# Mutations in a nanobody directed at a cupin

The target was a cupin from Alphaproteobacteria.

Target sequence: MCGAHNQDDTNLATGTLQVDDERVRITRYDFQPGQETGWHRHEYPYAVVPLVDGTLRIVDAQGEKLVPLSAGISYSRPAGVEHNVFNGGQAHMAFVEVEMKG

Starting nanobody, numbered sequentially along the chain: EVQLLESGGGEVQPGGSLRLSCAASGFTISDYFLSWYRQAPGKQREWVSTILPNGRTLYAESVKGRFTISRDNAKNTLYLQMSSLRAEDTAVYYCAASKYNRDDDSNFDYWGQGTLVTVKP

Structure prediction before any mutation:
Amino acid sequence: MCGAHNQDDTNLATGTLQVDDERVRITRYDFQPGQETGWHRHEYPYAVVPLVDGTLRIVDAQGEKLVPLSAGISYSRPAGVEHNVFNGGQAHMAFVEVEMKG
Amino acid sequence: EVQLLESGGGEVQPGGSLRLSCAASGFTISDYFLSWYRQAPGKQREWVSTILPNGRTLYAESVKGRFTISRDNAKNTLYLQMSSLRAEDTAVYYCAASKYNRDDDSNFDYWGQGTLVTVKP
Repeated sequence: MCGAHNQDDTNLATGTLQVDDERVRITRYDFQPGQETGWHRHEYPYAVVPLVDGTLRIVDAQGEKLVPLSAGISYSRPAGVEHNVFNGGQAHMAFVEVEMKG
Repeated sequence: EVQLLESGGGEVQPGGSLRLSCAASGFTISDYFLSWYRQAPGKQREWVSTILPNGRTLYAESVKGRFTISRDNAKNTLYLQMSSLRAEDTAVYYCAASKYNRDDDSNFDYWGQGTLVTVKP
């Protein structure tokens, strides 16, 4: 070993799992500017509850778009959505994701 | 019978101002998410500004401080006051309405036909 290499992936948002039961999975995500979820596919329908105002930059197979977020103003998406989500702003972004298992 | 109709576009000198209007018929705008989008020739449509049912406003960084979104619920009309206009603001401007907050503009309930804004070189 030539030295310590402890920077395997420094650009990922922090996911904090809050609930995972038979009905729902609830995760808080925190993003520094430019951080990303990484490419992923949603197994369940889900809601997003922003905790702060801001902008997401969402990249999917069709391209990319900016999505405005307003604190406490939620939206939802169907199962099967596949994308990478970036903090598109210059301040900390946080939202809660609520997945509905059925 | 539902319609969004934009007006107020035209030619303006750099640094000038325009006020766009979007008159709604067939539904009541007060319960809707209302947005302005724009599309320059050869470019993808881009989000400009949104006013929420509760009156909060959001702006794209490129227009923040120069554009003001507002609405008049009694006249059922959405507005975009544009100031300090630059050549890069030249585009067709569209209003859009959605009953629910969605992150995907393909899910908006209604779109206007657009009004052209040209900022002279």

All structures and binding outcomes described here were predicted by computation, and none was measured.

## Arg56Leu

Arg56Leu, in the nanobody's CDR2, was predicted to be deleterious relative to the starting design. It exchanged a positive charge for a hydrophobic side chain, but neither molecule could be placed reliably on the target, so no contact explained the difference. The starting design remained the reference, the best sequence so far and the basis for the next mutation.

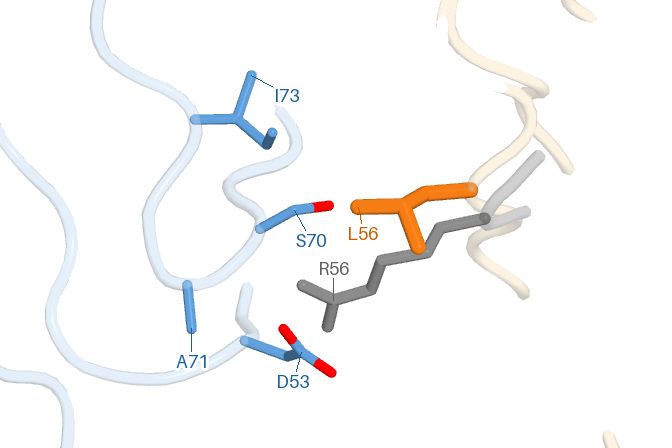
Arg56Leu is shown with the old side chain in gray, the new one in orange, and target Asp53, Ser70, Ala71 and Ile73 in blue. Only one of the repeated predictions is pictured each time, with dashes for its possible hydrogen bonds; only those that persist from model to model count as bonds in the text.

## Asp103Glu

Asp103Glu, in CDR3, was predicted to be beneficial. Whereas the reference had no well-defined position on the target, this design did: Glu103 lay against target Ile58, Val67, Tyr75 and Arg77 and formed salt bridges with target Lys65 and Arg77. Glutamate is one methylene longer than aspartate, which probably let it cover the nonpolar surface while reaching the basic groups. This design became the reference.

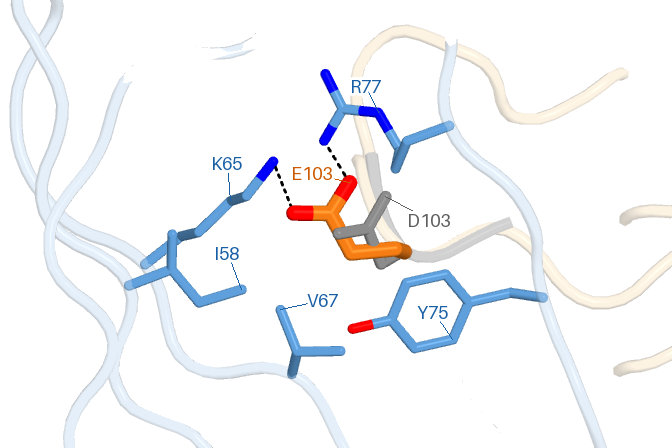
Asp103Glu is shown with target Ile58, Lys65, Val67, Tyr75 and Arg77.

## Thr50Asp

With Thr50Asp in CDR2, the modelled interaction got much weaker, and the mutation was discarded. Thr50 had only grazed target Pro68, yet the mutant could not be positioned with confidence. A carboxylate may have been costly to shield from water so near a nonpolar ring.

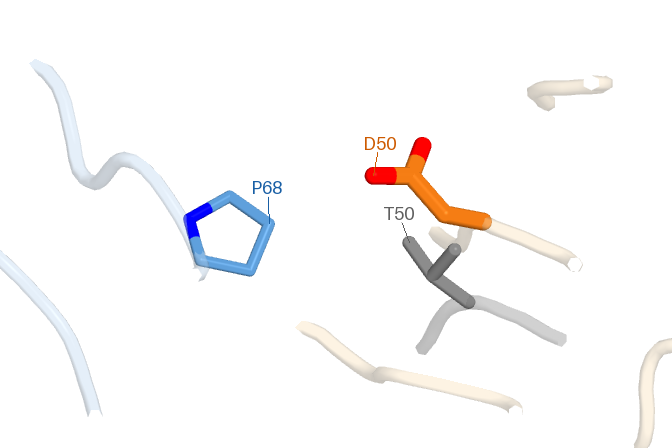
Thr50Asp is shown with target Pro68.

## Arg102Trp

The CDR3 mutation Arg102Trp was computed to be unfavorable. Arg102 had made no persistent contact with the target, and with tryptophan the binding geometry became uncertain. The contacts offered no explanation, although an effect on loop shape was possible. Arginine was retained.

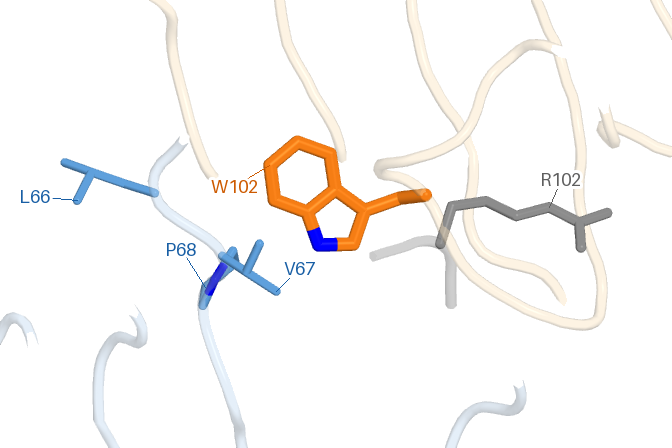
Arg102Trp is shown with target Leu66, Val67 and Pro68.

## Arg56Pro

Arg56Pro was predicted to be severely damaging and was not kept. In the reference, Arg56 formed a salt bridge with target Asp53 and a hydrogen bond to target Ser70, whereas the mutant had no dependable placement. Proline can supply neither interaction, and its ring may also have distorted the CDR2 backbone.

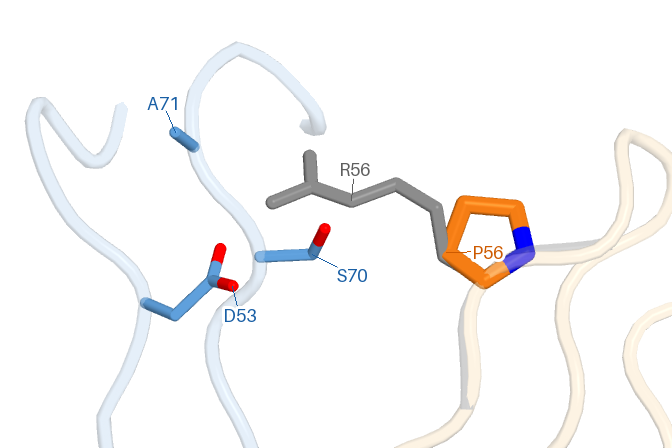
Arg56Pro is superimposed on the earlier design's pose, with target Asp53, Ser70 and Ala71.

## Leu58Thr

Leu58Thr, also in CDR2, made the modelled interaction much weaker. Leu58 had rested against target Pro68, and with threonine the complex was no longer well defined. The shorter, more polar side chain was probably a poor substitute at this nonpolar contact. The reference was unchanged.

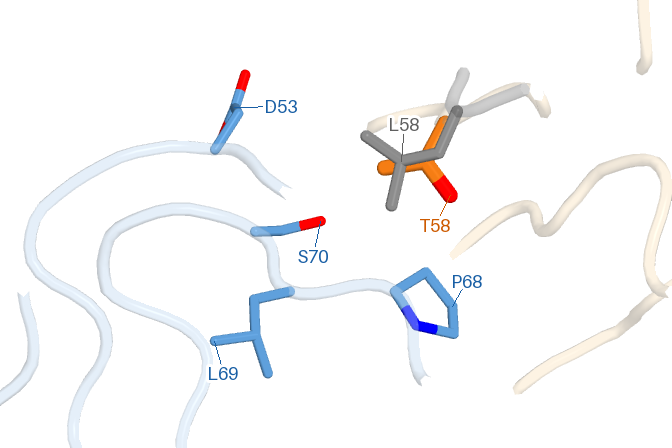
Leu58Thr is shown with target Asp53, Pro68, Leu69 and Ser70.

## Asn101Trp and Asn107Asp

Together, the CDR3 mutations Asn101Trp and Asn107Asp were predicted to be highly advantageous. Asn101 had touched target Ile73 and hydrogen-bonded to the backbone of target Ser74. Trp101 gave up that bond but spread across target Pro68, Leu69, Ser70, Ile73 and Tyr75. Nanobody position 107 made no lasting contact before or after, and Glu103 lost its salt bridge to target Lys65.

A broad indole ring suits such a largely hydrophobic patch and offered a plausible explanation, but neither mutation was made alone, so their contributions could not be separated. Both were carried into the new reference.

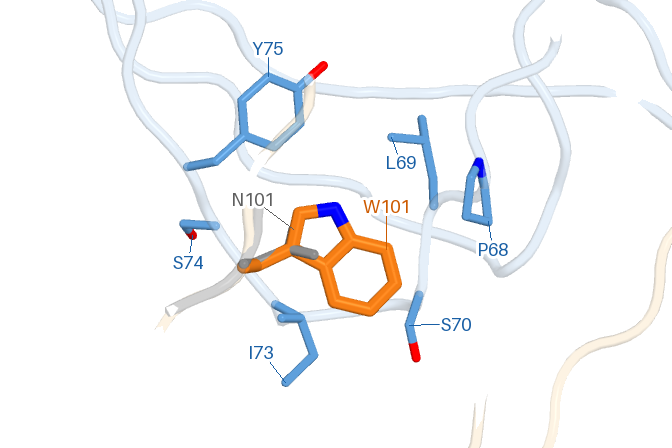
Asn101Trp is shown with target Pro68, Leu69, Ser70, Ile73, Ser74 and Tyr75.

## Arg56Lys

With Arg56Lys, the modelled interaction got stronger. In the current reference, Arg56 made only the salt bridge to target Asp53. Lys56 preserved it and added a hydrogen bond to target Ser70, while nanobody Glu61 lost contact with target Gln90. The compact ammonium group may have fitted between the acid and the hydroxyl more easily than arginine's flat guanidinium. This design became the reference.

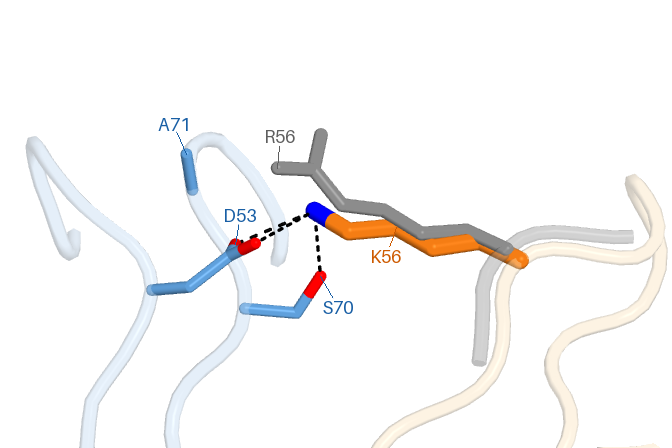
Arg56Lys is shown with target Asp53, Ser70 and Ala71.

## Trp101Pro and Glu103Asp

The combination of Trp101Pro and Glu103Asp was computed to be strongly unfavorable. Of the target patch covered by Trp101, proline reached only Ile73. Asp103 kept the contact with target Tyr75 and the salt bridge to Arg77, and gained a backbone hydrogen bond to target Lys65, but no longer met Ile58 or Val67. Reduced nonpolar contact at both positions probably contributed, and neither mutation was kept.

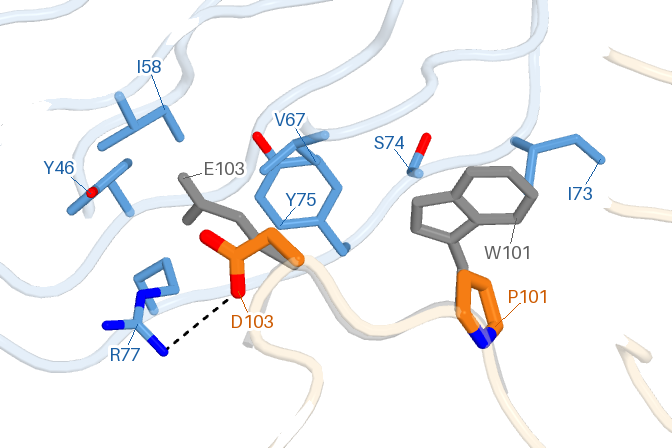
Trp101Pro and Glu103Asp are shown with target Tyr46, Ile58, Val67, Ile73, Ser74, Tyr75 and Arg77.

## Glu103Trp

Glu103Trp was predicted to be highly deleterious. Like glutamate, tryptophan contacted target Ile58, Val67, Tyr75 and Arg77, but it could not form the salt bridge to Arg77. Nanobody Leu52 also lost contact with target Ile73, suggesting that the bulky ring disturbed the wider interface. Glutamate was retained.

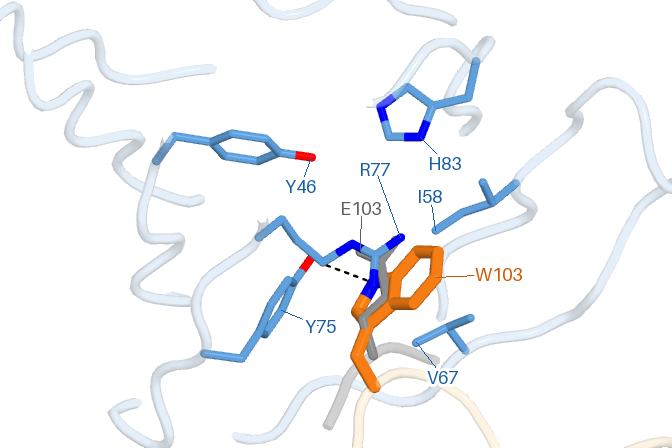
Glu103Trp is shown with target Tyr46, Ile58, Val67, Tyr75, Arg77 and His83.

## Glu103Asp

On its own, Glu103Asp weakened the modelled interaction and was discarded. Aspartate still touched target Tyr75 and paired with Arg77, but fell short of target Ile58 and Val67. Charge alone therefore seemed insufficient to match glutamate. The penalty was smaller than for the double mutant, implying that Trp101Pro had carried a cost of its own.

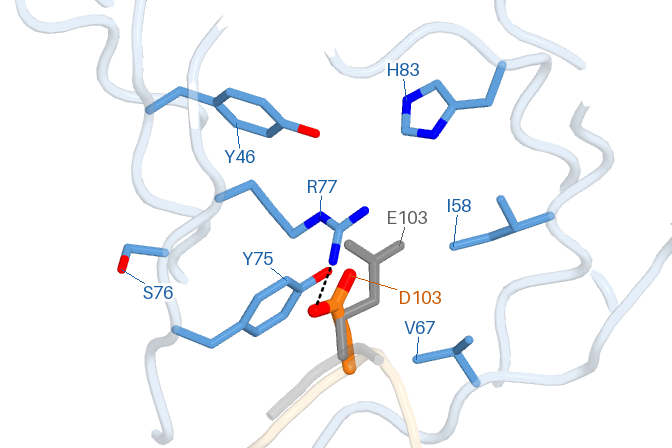
Glu103Asp is shown with target Tyr46, Ile58, Val67, Tyr75, Ser76, Arg77 and His83.

## Asp104Gln

At the neighboring CDR3 position, Asp104Gln was predicted to be damaging. The salt bridge from Asp104 to target Lys65 gave way to a hydrogen bond, and glutamine also leaned against target Arg77. Nanobody Asp105 took over the pairing with Lys65, but this apparently did not make up for the original charged contact. Asp104 stayed.

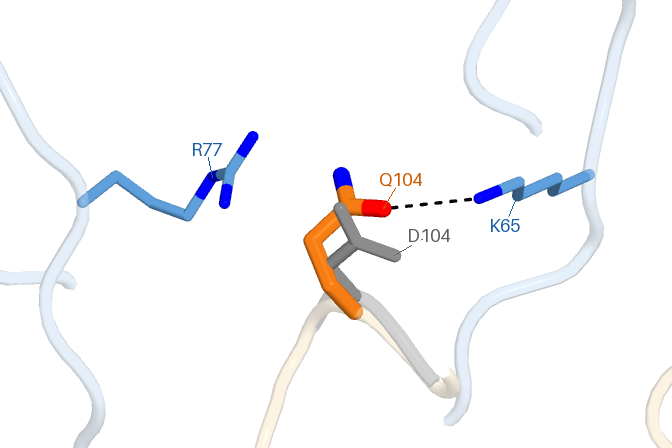
Asp104Gln is shown with target Lys65 and Arg77.

## Phe33Trp

In CDR1, Phe33Trp was computed to be very unfavorable. Either ring contacted target Ile73, but in the mutant, nanobody Leu52 separated from Ile73, and Trp101 from target Leu69 and Ser70. Glu103 regained its salt bridge to target Lys65 without offsetting these losses. The larger ring probably crowded the side chains gathered around Ile73, and phenylalanine was kept.

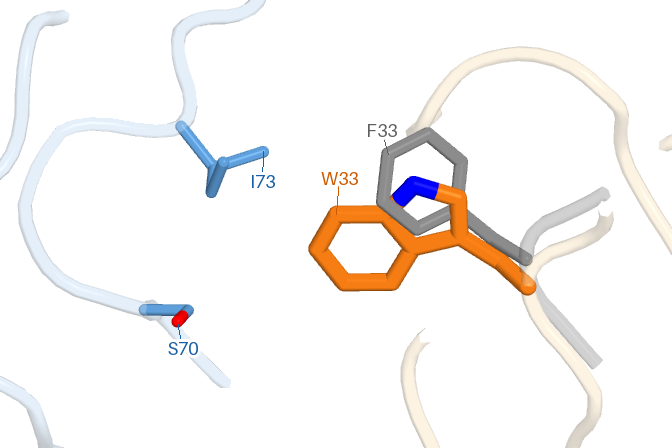
Phe33Trp is shown with target Ser70 and Ile73.

## Leu58Asn

The modelled interaction got weaker with Leu58Asn. In this reference Leu58 lay against target Asp53, whereas asparagine contacted target Pro68 and hydrogen-bonded to Ser70. Meanwhile, nanobody Lys56 lost its own bond to Ser70, and Trp101 lost contact with target Leu69 and Ser70. The new hydrogen bond seemed to come at the expense of its neighbors, and the mutation was dropped.

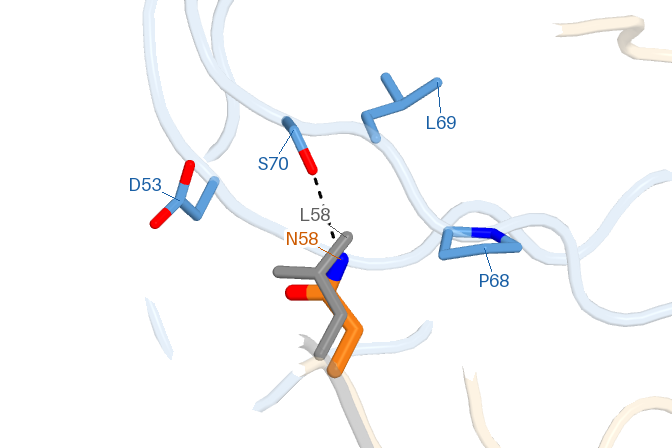
Leu58Asn is shown with target Asp53, Pro68, Leu69 and Ser70.

## Glu103Leu

Glu103Leu was predicted to be deleterious and was not adopted. Leucine preserved the contacts with target Ile58, Val67, Tyr75 and Arg77 but lacked the salt bridge. Aspartate had kept the charge and lost some packing, so the two results together suggested that glutamate was favored for supplying both.

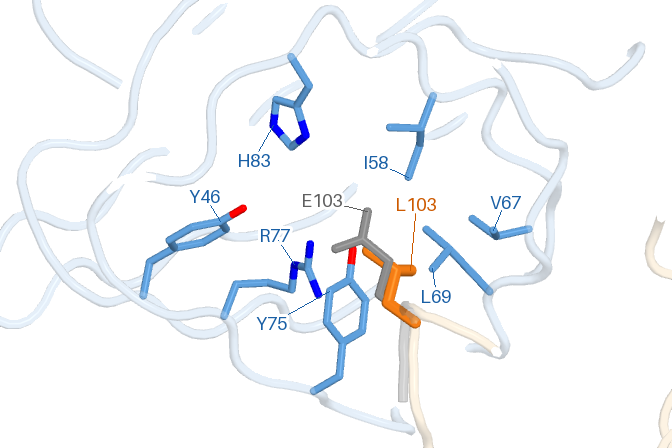
Glu103Leu is shown with target Tyr46, Ile58, Val67, Leu69, Tyr75, Arg77 and His83.

## Glu103Gly

Removing the side chain through Glu103Gly was computed to be unfavorable. Glycine lost the salt bridge and the contact with target Ile58, and only brushed Val67, Tyr75 and Arg77. Nanobody Asp104 and Asp107 formed new salt bridges with target Arg77, which may have cushioned the loss. The reference kept Glu103.

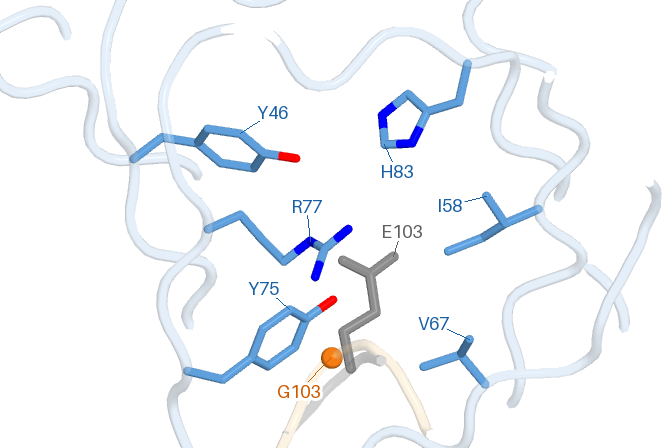
Glu103Gly is shown with target Tyr46, Ile58, Val67, Tyr75, Arg77 and His83.

## Leu58Tyr

Leu58Tyr was predicted to be severely damaging. Leucine had fitted against target Asp53, but with tyrosine no reliable arrangement of the complex emerged, perhaps because the ring was too large. Since the smaller, polar threonine and asparagine had also fared worse, both size and hydrophobicity appeared to matter. Leucine remained.

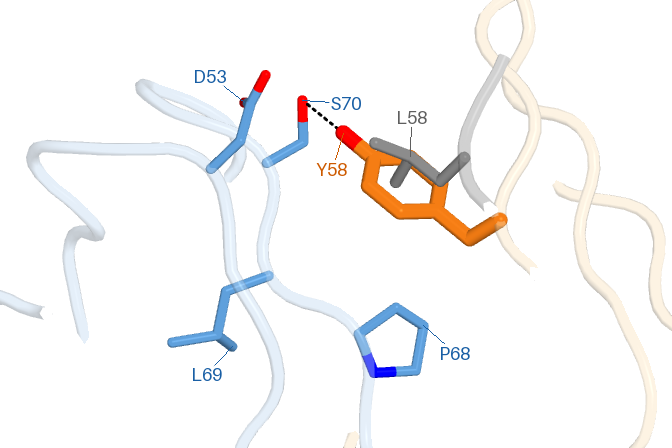
Leu58Tyr is shown with target Asp53, Pro68, Leu69 and Ser70.

## Asp107Tyr

Asp107Tyr, in CDR3, gave a weaker modelled interaction and was not kept. Both side chains made only marginal contact with target Arg77, and nanobody Glu61 regained its contact with target Gln90. These contacts did not account for the result, although a longer-range attraction between aspartate and Arg77 may have been lost.

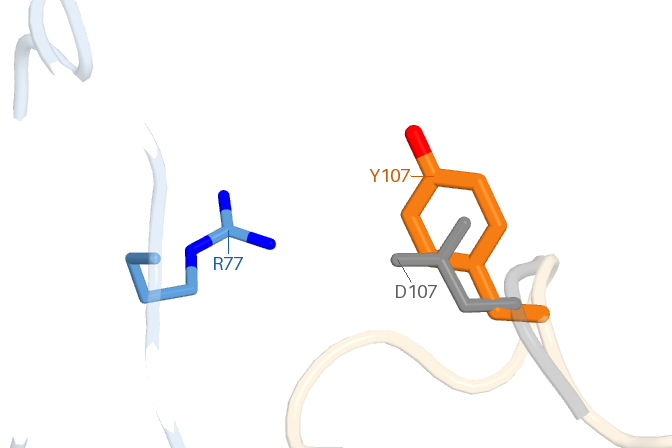
Asp107Tyr is shown with target Arg77.

## Arg56Lys, Asn101Trp, Asp103Glu and Asn107Asp combined

The best design carried Arg56Lys, Asn101Trp, Asp103Glu and Asn107Asp. Its modelled interaction was much stronger than that of the starting nanobody, and its interface was predicted with confidence.

Final sequence: EVQLLESGGGEVQPGGSLRLSCAASGFTISDYFLSWYRQAPGKQREWVSTILPNGKTLYAESVKGRFTISRDNAKNTLYLQMSSLRAEDTAVYYCAASKYWREDDSDFDYWGQGTLVTVKP

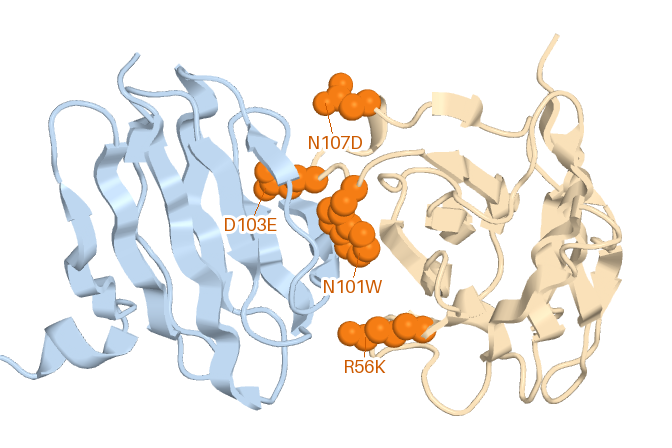
The whole final complex is shown with the target in pale blue, the nanobody in pale orange, and the side chains that differ from the start as orange spheres.

Against this cupin, the predictions favored a binder that covered the hydrophobic surface around target Val67, Pro68, Ile73 and Tyr75 while pairing with the nearby charges. In CDR3, that meant a broad aromatic ring at 101, a glutamate at 103 to reach target Ile58 and Val67 while bridging to Arg77, and an aspartate at 104 for target Lys65. Aspartate was also preferred to tyrosine at 107, despite little direct contact.

In CDR2, the predictions favored lysine at 56, facing target Asp53 and Ser70, and a medium-sized aliphatic leucine at 58. Nanobody Phe33 and Leu52 both rested on target Ile73. The framework, which was not varied, contributed Trp47 against target Pro68 and a hydrogen bond from Gln44 to the backbone of target Gln62.

The predictions disfavored larger rings at nanobody positions 33, 58 and 103, proline at 56 or 101, aspartate at 50, tryptophan at 102, polar replacements at 58, and loss of charge at 56, 103 or 104.